Shaping a nanobody against a plant deaminase

The target is a CMP/dCMP-type deaminase domain-containing protein from green plants: MAWRLAVVGITFFLLAKQLALNFKKKRAESDEDEDVVDYNFLTVAAKEADMAMRKEEGGPFGAVIVRDGEIVAQAHNEVLKQKDPTAHAEIVAIQKACKKLGKIELSDCVIYSSCEPCPMSFAAMYLARLPRLVYGAQAEAAHDLGFDSSHIADAIRGTSQFQKTNCTVKRIVHPEVCKVFWKNRTKVRIY

The starting binder is a nanobody: QVQLQESGGGLVQAGGSLRLSCAASERTFRFLAMGWFRQGPGKEREFAAAIRWRDGSTYYADSVKGRFTISRDNDKNTVYLQMNSLKPDDTAVYYCAALYTVLGETTFSEDQAQYWGQGTQVTVSS

Computed backbone of the complex, before any changes:
């Protein structure tokens, strides 16, 4: 009787240990699969970046927005094509995705950027509620080409050590401007 | 390092059937679409059929719709192309490909292929 209970106990322990190892292996494999998927979509973003240069539409920057493993939008820098200095790859991609989905939020999407986004593009991602960003090249690669936006926040406050903006900044306390918010406080649709 | 291995090609009479297989070397294909392109003599390579690995959605070129059926076996990391009512115009080298998909699009271009097989010859005699 006692030896049969010990054998049963050892058998259940070994089974439980094997089940725990199997769950750990499945989780590791899922993480590896995500890395491959992310790499593949960064390759799409890189191809978009190359297309921007070949078509002379803007700088060498690409972006892809994906939902459920499917591309919703892909884009590249169109600053030169649009004559629009804000037409960065990420901005164009967000606009295309929102238009295609009929939404102002991309909370179920992932964005892939060929290069680390500038502060403007990152702010656009934040406002679009994008929960996940994957990027390839660091901002320093863009800076080395002459696309340096690393000091934008400091430039607004006048605290940049490396380059001062040519933009003069002035704040005026203006009660009538502030009253616009008060007047419309019950009509605003929060987004 | 994804490797795709096609099999099942060969010679068949017009009106006959063949089943192509494509086995993937790694499980990572479960996050991509897999499918087939074909290149006939003197022609450009064209899309034939694909299946999205994650949810089983299927896509067909108009030239094969209704005659070809793509399916998958998750346990074997394999996709199959059942080709029925074959015509001499179906004579081609058939290439397996691992592909990304674009929302709202029902066809694929070569640019969407991340990985390619070596190809298998299908010859349909009249």
């Amino acid at each position: 009787m006692a030896w049969r209970l010990a054998v049963v106990g050892i058998t259940f322990f070994l089974l439980a240990k094997q089940l725990a190892l199997n769950f750990k292996k499945k989780r590791a494999e899922s993480d590896e699969d995500e890395d491959v998927v992310d790499y593949n979509f960064l390759t799409v973003a890189a191809k978009e970046a190359d297309m921007a240069m070949r078509k002379e539409e803007g700088g060498p920057f690409g972006a892809v927005i994906v939902r459920d493993g499917e591309i919703v939008a892909q884009a590249h820098n169109e600053v030169l094509k649009q004559k629009d200095p804000t037409a960065h790859a990420e901005i164009v991609a967000i606009q295309k995705a929102c238009k295609k989905l009929g939404k102002i939020e991309l909370s179920d999407c992932v964005i892939y950027s060929s290069c680390e986004p500038c502060p403007m593009s990152f702010a656009a991602m934040y406002l679009a509620r994008l929960p996940r960003l994957v990027y390839g090249a660091q901002a320093e690669a863009a800076h080395d080409l002459g696309f340096d936006s690393s000091h934008i926040a400091d430039a607004i406050r006048g605290t940049s050590q490396f380059q001062k903006t040519n933009c003069t900044v002035k704040r005026i306390v203006h009660p009538e401007v502030c009253k616009v918010f008060w007047k419309n406080r019950t009509k605003v649709r929060i987004y | 390092q994804v490797q795709l291995q096609e099999s099942g090609g060969g010679l068949v009479q017009a009106g006959g059937s063949l089943r192509l297989s494509c086995a993937a070397s790694e499980r990572t294909f479960r996050f991509l679409a897999m499918g087939w392109f074909r290149q006939g003599p003197g022609k450009e390579r064209e899309f034939a059929a694909a299946i999205r690995w994650r949810d089983g959605s299927t896509y067909y070129a108009d030239s094969v719709k209704g005659r070809f059926t793509i399916s998958r076996d998750n346990d074997k990391n394999t996709v199959y192309l059942q080709m029925n009512s074959l015509k001499p115009d179906d004579t081609a080298v058939y290439y397996c490909a691992a592909l990304y998909t674009v929302l709202g699009e029902t066809t694929f271009s070569e640019d969407q292929a991340q990985y390619w097989g070596q190809g298998t010859q299908v010859t349909v005699s009249s």

The site spans a target helix around V37, N40 and V44, the D68–G69 loop, and the strand carrying E70, I71 and V72. All structures and binding changes here are computed, not measured. Numbering runs sequentially along each chain, with no antibody scheme. Each round makes swaps in the binder and compares the result with the working design, the best so far.

Round 1 tries G104A in the CDR3 loop, where glycine only grazes target E70. Is this positive, negative or null for predicted affinity?

Prediction: negative, most likely. The variant has no reliable placement and is dropped. The loop may need glycine's backbone freedom.

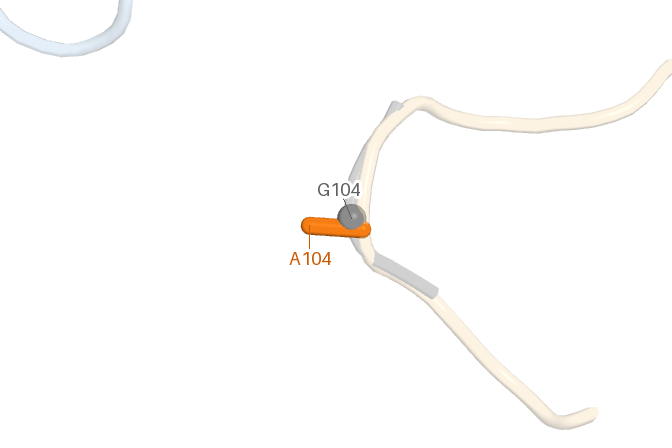
G104A, with no target residue near enough to draw; close-ups show old side chains gray, new ones orange and target residues blue. Throughout, dashed lines are the polar contacts of just the one model drawn; only those that persist from model to model count as bonds in the text.

Round 2 tries L103P. The leucine rests against target E70, V72 and K100, and its backbone hydrogen-bonds to E70, I71 and K100. Is modelled binding enhanced?

Prediction: no, diminished. The pose becomes uncertain, and leucine stays. Proline lacks a backbone NH, so it probably disrupts pairing with the target strand.

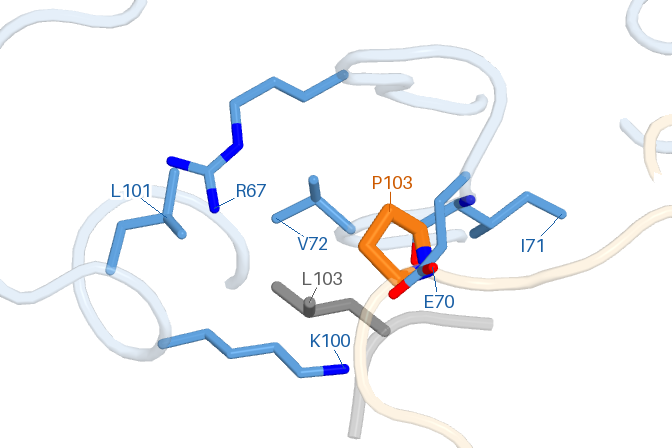
L103P overlaid on the earlier pose, near target E70, I71, V72 and K100.

Round 3 tries Y100A, removing a ring that lies against target V44 and I71. True or false: this boosts predicted affinity.

Prediction: false; affinity goes down. No dependable pose emerges, and tyrosine stays. Alanine may offer nothing to make up for the lost packing.

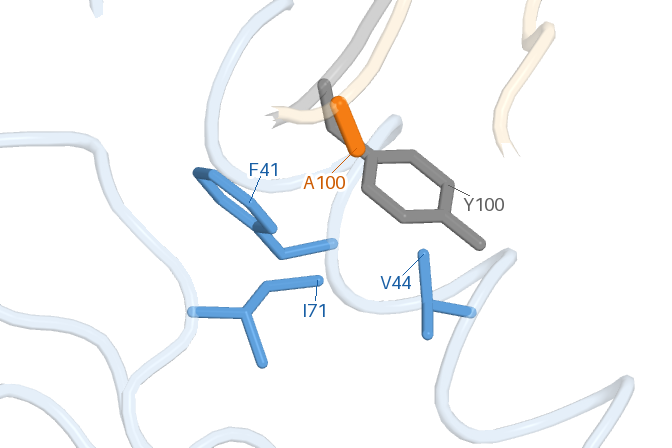
Y100A beside target F41, V44 and I71.

Round 4 pairs T101K with L103Y. Both old residues bond backbone to backbone with target I71. Gain, loss or wash?

Prediction: loss. The complex cannot be modelled with confidence, and both swaps are dropped. Larger side chains may crowd the strand, though either could be responsible.

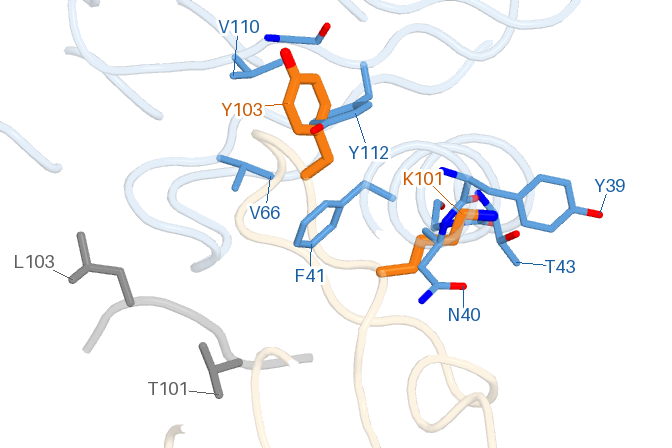
T101K and L103Y overlaid on the earlier pose, with target residues including Y39, N40, F41 and V44.

Round 5 pairs R30K in CDR1 with E110P in CDR3. Neither old residue touches the target consistently. How does the variant stack up against the working design?

Prediction: ahead of it, so both swaps are kept. Neither new residue makes steady contact. Elsewhere, binder Y100 reaches target F41 and binder T101 hydrogen-bonds to target E70, while binder R27 loses its salt bridge to target E29. The benefit seems indirect, perhaps through loop shape.

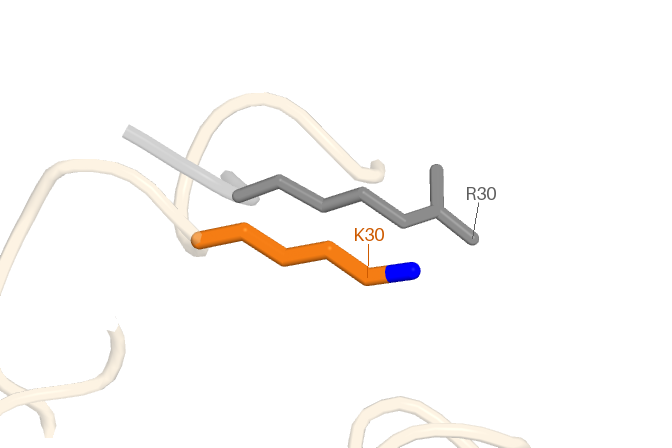
R30K, with no target residue close enough to show.

Round 6 tries T101V. The threonine touches and hydrogen-bonds to target E70, and its backbone pairs with I71. Is modelled binding preserved?

Prediction: preserved and improved, and valine is kept. The E70 hydrogen bond goes, but the packing and backbone pairing remain. Valine's branched shape favors extended strands, which may matter more here than a hydroxyl.

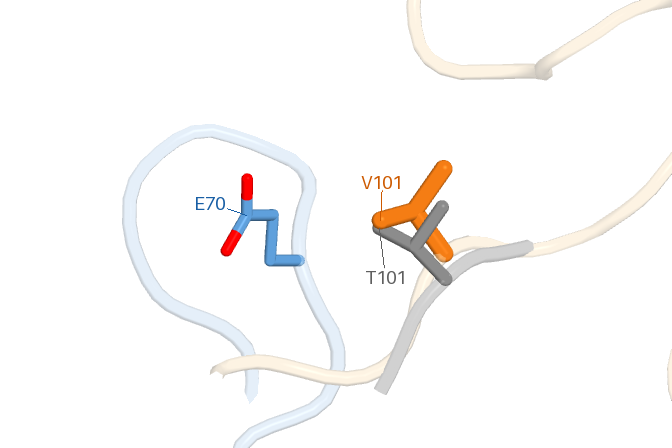
T101V next to target E70.

Round 7 pairs F31L with Y100H. The phenylalanine covers target V37, D68 and G69; the tyrosine hydrogen-bonds to target N40 and also touches F41, V44 and I71. Positive, negative or null?

Prediction: null, most likely, so neither is adopted. Leucine loses D68, and histidine retains the packing without the N40 bonds. New hydrogen bonds from binder A113 and Y115 to target K47 and N40, respectively, may compensate.

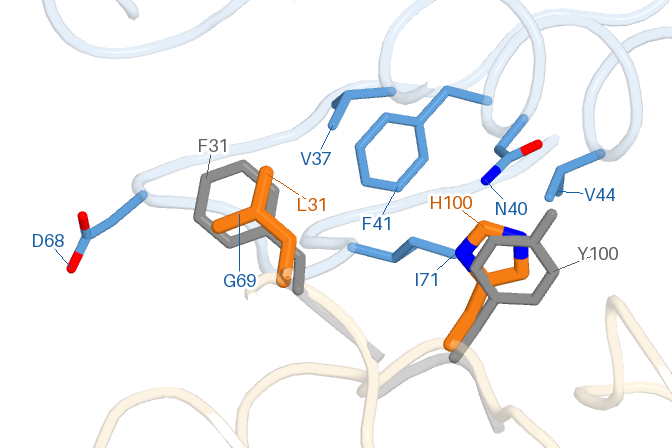
F31L and Y100H among target V37, N40, F41, V44, G69 and I71.

Round 8 pairs F31Y with Q114L. The phenylalanine still covers target V37, D68 and G69, and the CDR3 glutamine hydrogen-bonds to target N40. Is modelled binding enhanced?

Prediction: yes, enhanced, and both carry forward. Tyrosine holds the same contacts, leucine settles against target N40 and T43, and binder T28 gains a hydrogen bond to target D33. Nonpolar packing on the helix plausibly helps, but this round cannot separate the swaps.

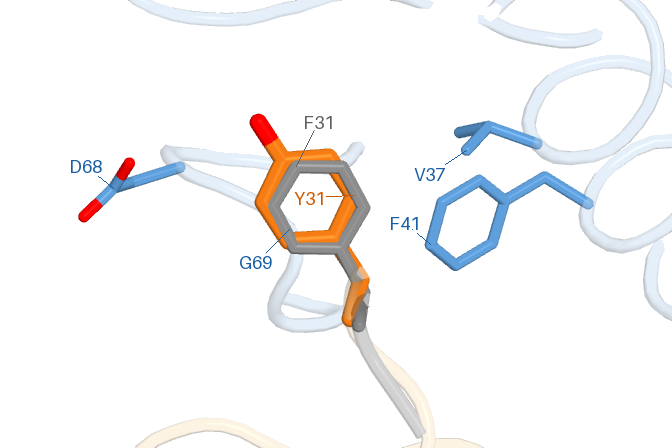
F31Y by target V37, F41, D68 and G69.

Round 9 pairs Y100I with L114Q. The tyrosine now touches target V44 and I71 and hydrogen-bonds to Q74; the leucine lies on target N40 and T43. True or false: this boosts predicted affinity.

Prediction: false; affinity falls sharply, and the pair is discarded. Isoleucine touches target F41 and I71 but not V44 or Q74, and glutamine loses T43. Thinner coverage of the helix may contribute.

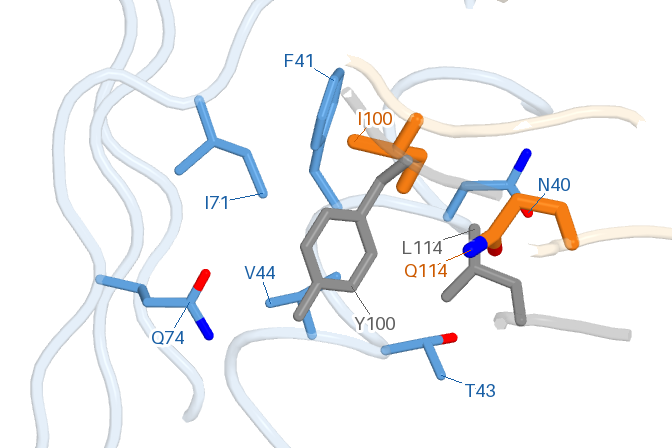
Y100I and L114Q near target N40, F41, T43, V44, I71 and Q74.

Round 10 pairs Y31H with L114I. The tyrosine meets target V37, D68 and G69, and the leucine N40 and T43. Gain, loss or wash?

Prediction: a large loss, so neither stays. Histidine gives up D68, isoleucine keeps both partners, and hydrogen bonds to target D33 and K47 vanish elsewhere. These changes do not clearly explain so large a drop.

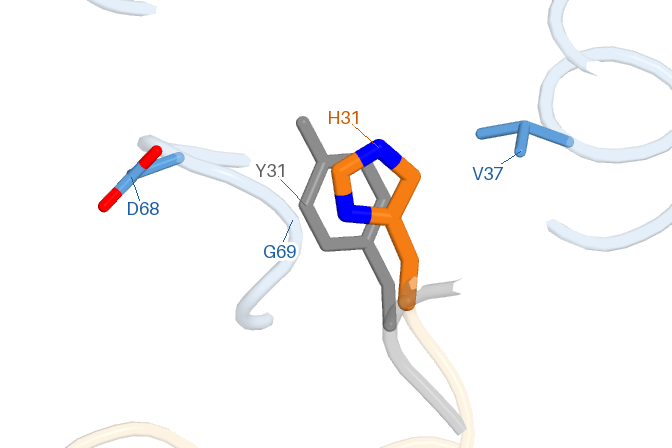
Y31H facing target V37, D68 and G69.

Round 11 tries Y100P, replacing the tyrosine that contacts target V44, I71 and Q74. How does it compare with the working design?

Prediction: ahead of it, and proline is kept. It touches only target I71, while binder Y115 gains packing on target N40. Since alanine fared poorly here earlier, small size is an unlikely explanation. Proline may instead stiffen CDR3 just before the stretch that pairs with the target strand.

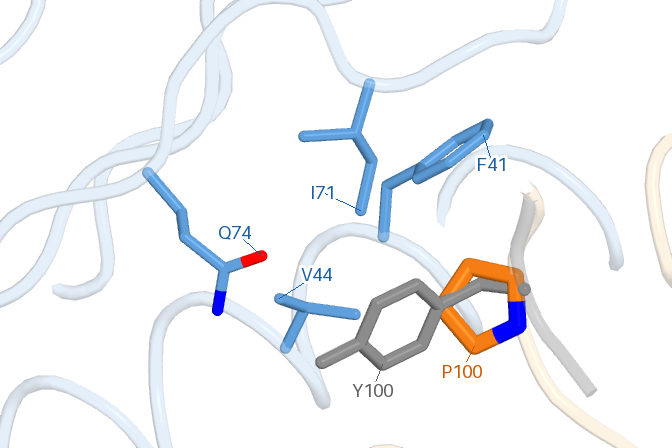
Y100P alongside target F41, V44, I71 and Q74.

Round 12 tries K30R, where the lysine now leans on target V37. Is modelled binding preserved?

Prediction: yes, essentially preserved, and lysine stays. Arginine merely brushes target E34 and V37. Either long, positive side chain seems acceptable, which hints that E110P mattered more in round 5.

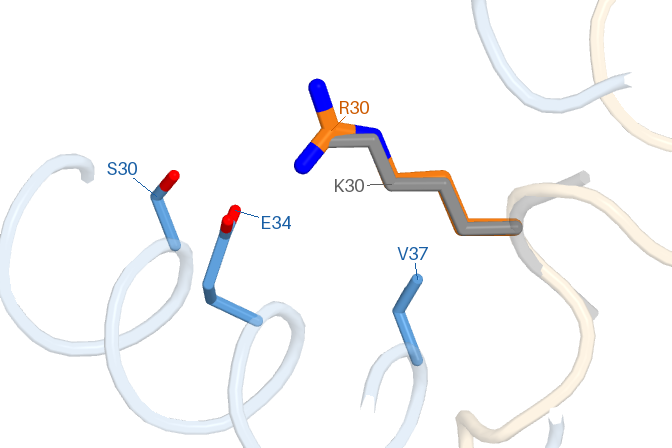
K30R near target S30, E34 and V37.

Round 13 pairs Y31N with L99F. The tyrosine covers target V37, F41 and G69; the CDR3 leucine has no lasting target contact. Positive, negative or null?

Prediction: negative, most likely, and both are dropped. Asparagine keeps V37 and hydrogen-bonds to target N40 but loses F41 and G69, while phenylalanine makes no steady contact. Lost nonpolar coverage is plausible, though F99 could also disturb the loop.

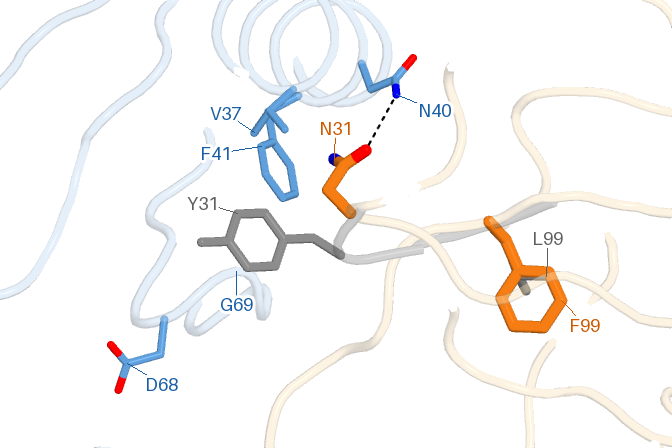
Y31N and L99F, with target V37, N40, F41, D68 and G69.

Round 14 pairs L32G with V101L. The CDR1 leucine just reaches target N40; the valine packs against target E70 and pairs with I71. Is modelled binding enhanced?

Prediction: no, diminished, so the working design stands. Glycine has no steady contact, and L101 keeps the backbone bond but loses E70. Binder Y31 also leaves target F41. A looser CDR1 or a poorer strand fit could be the cause.

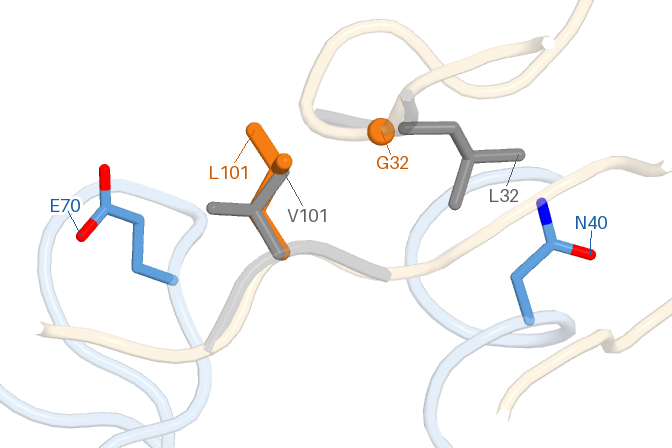
L32G and V101L by target N40 and E70.

Round 15 pairs L32N with V101M, replacing the same light touch on target N40 and contacts with E70 and I71. True or false: this boosts predicted affinity.

Prediction: false; affinity drops steeply, and both are rejected. The new residues retain the old contacts, so these do not explain the result. Leucine may support CDR1, or valine's branching may shape CDR3.

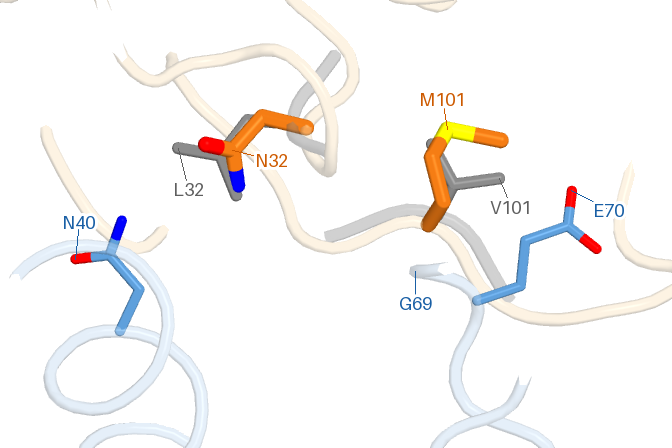
L32N and V101M near target N40, G69 and E70.

Round 16 tries Y31F, removing the hydroxyl from the ring on target V37, F41 and G69. Gain, loss or wash?

Prediction: a wash, and tyrosine stays. Phenylalanine makes the same contacts. The hydroxyl appears dispensable, suggesting that Q114L drove round 8.

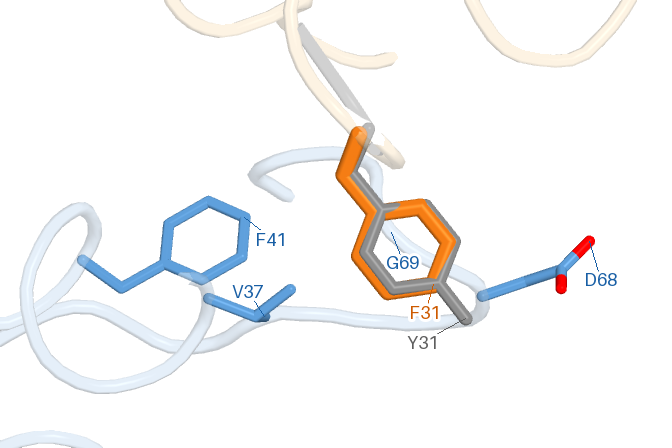
Y31F against target V37, F41, D68 and G69.

The best design is the one from round 11, carrying R30K, F31Y, Y100P, T101V, E110P and Q114L. It has a confidently modelled interface and is predicted to bind far better than the start: QVQLQESGGGLVQAGGSLRLSCAASERTFKYLAMGWFRQGPGKEREFAAAIRWRDGSTYYADSVKGRFTISRDNDKNTVYLQMNSLKPDDTAVYYCAALPVVLGETTFSPDQALYWGQGTQVTVSS

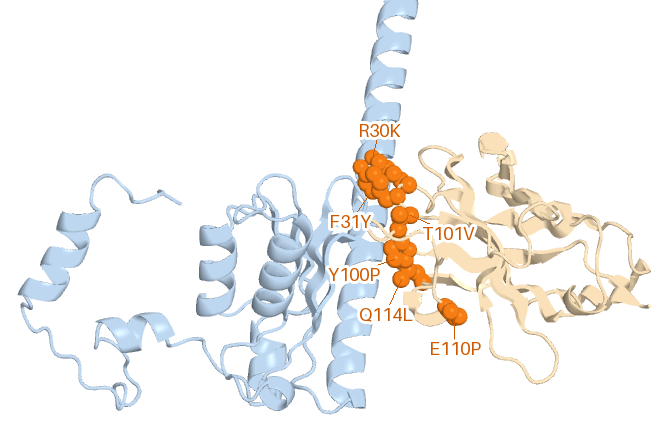
The whole final complex, with the target pale blue, the binder pale orange and changed side chains as orange spheres.

The predictions favor a binder whose CDR3 pairs backbone to backbone with target I71, using compact, branched valine at 101 and leucine at 103 against target E70, V72 and K100. Proline at binder 100 and glycine at 104 flank this stretch, and proline at 110 may help indirectly. On the helix, they favor leucine at binder 114 against target N40, T43 and V44, and tyrosine or phenylalanine at 31 over target V37, F41 and G69. Binder R27, R52 and R54 form modelled salt bridges with target D33, E70 and D68, respectively, though no swap tests them.

The predictions argue against proline at binder 103 and alanine at 100 or 104. With less certainty, since these swaps came in pairs, they also disfavor longer side chains at 101, small polar ones at 31, and replacing leucine at 32 or 114.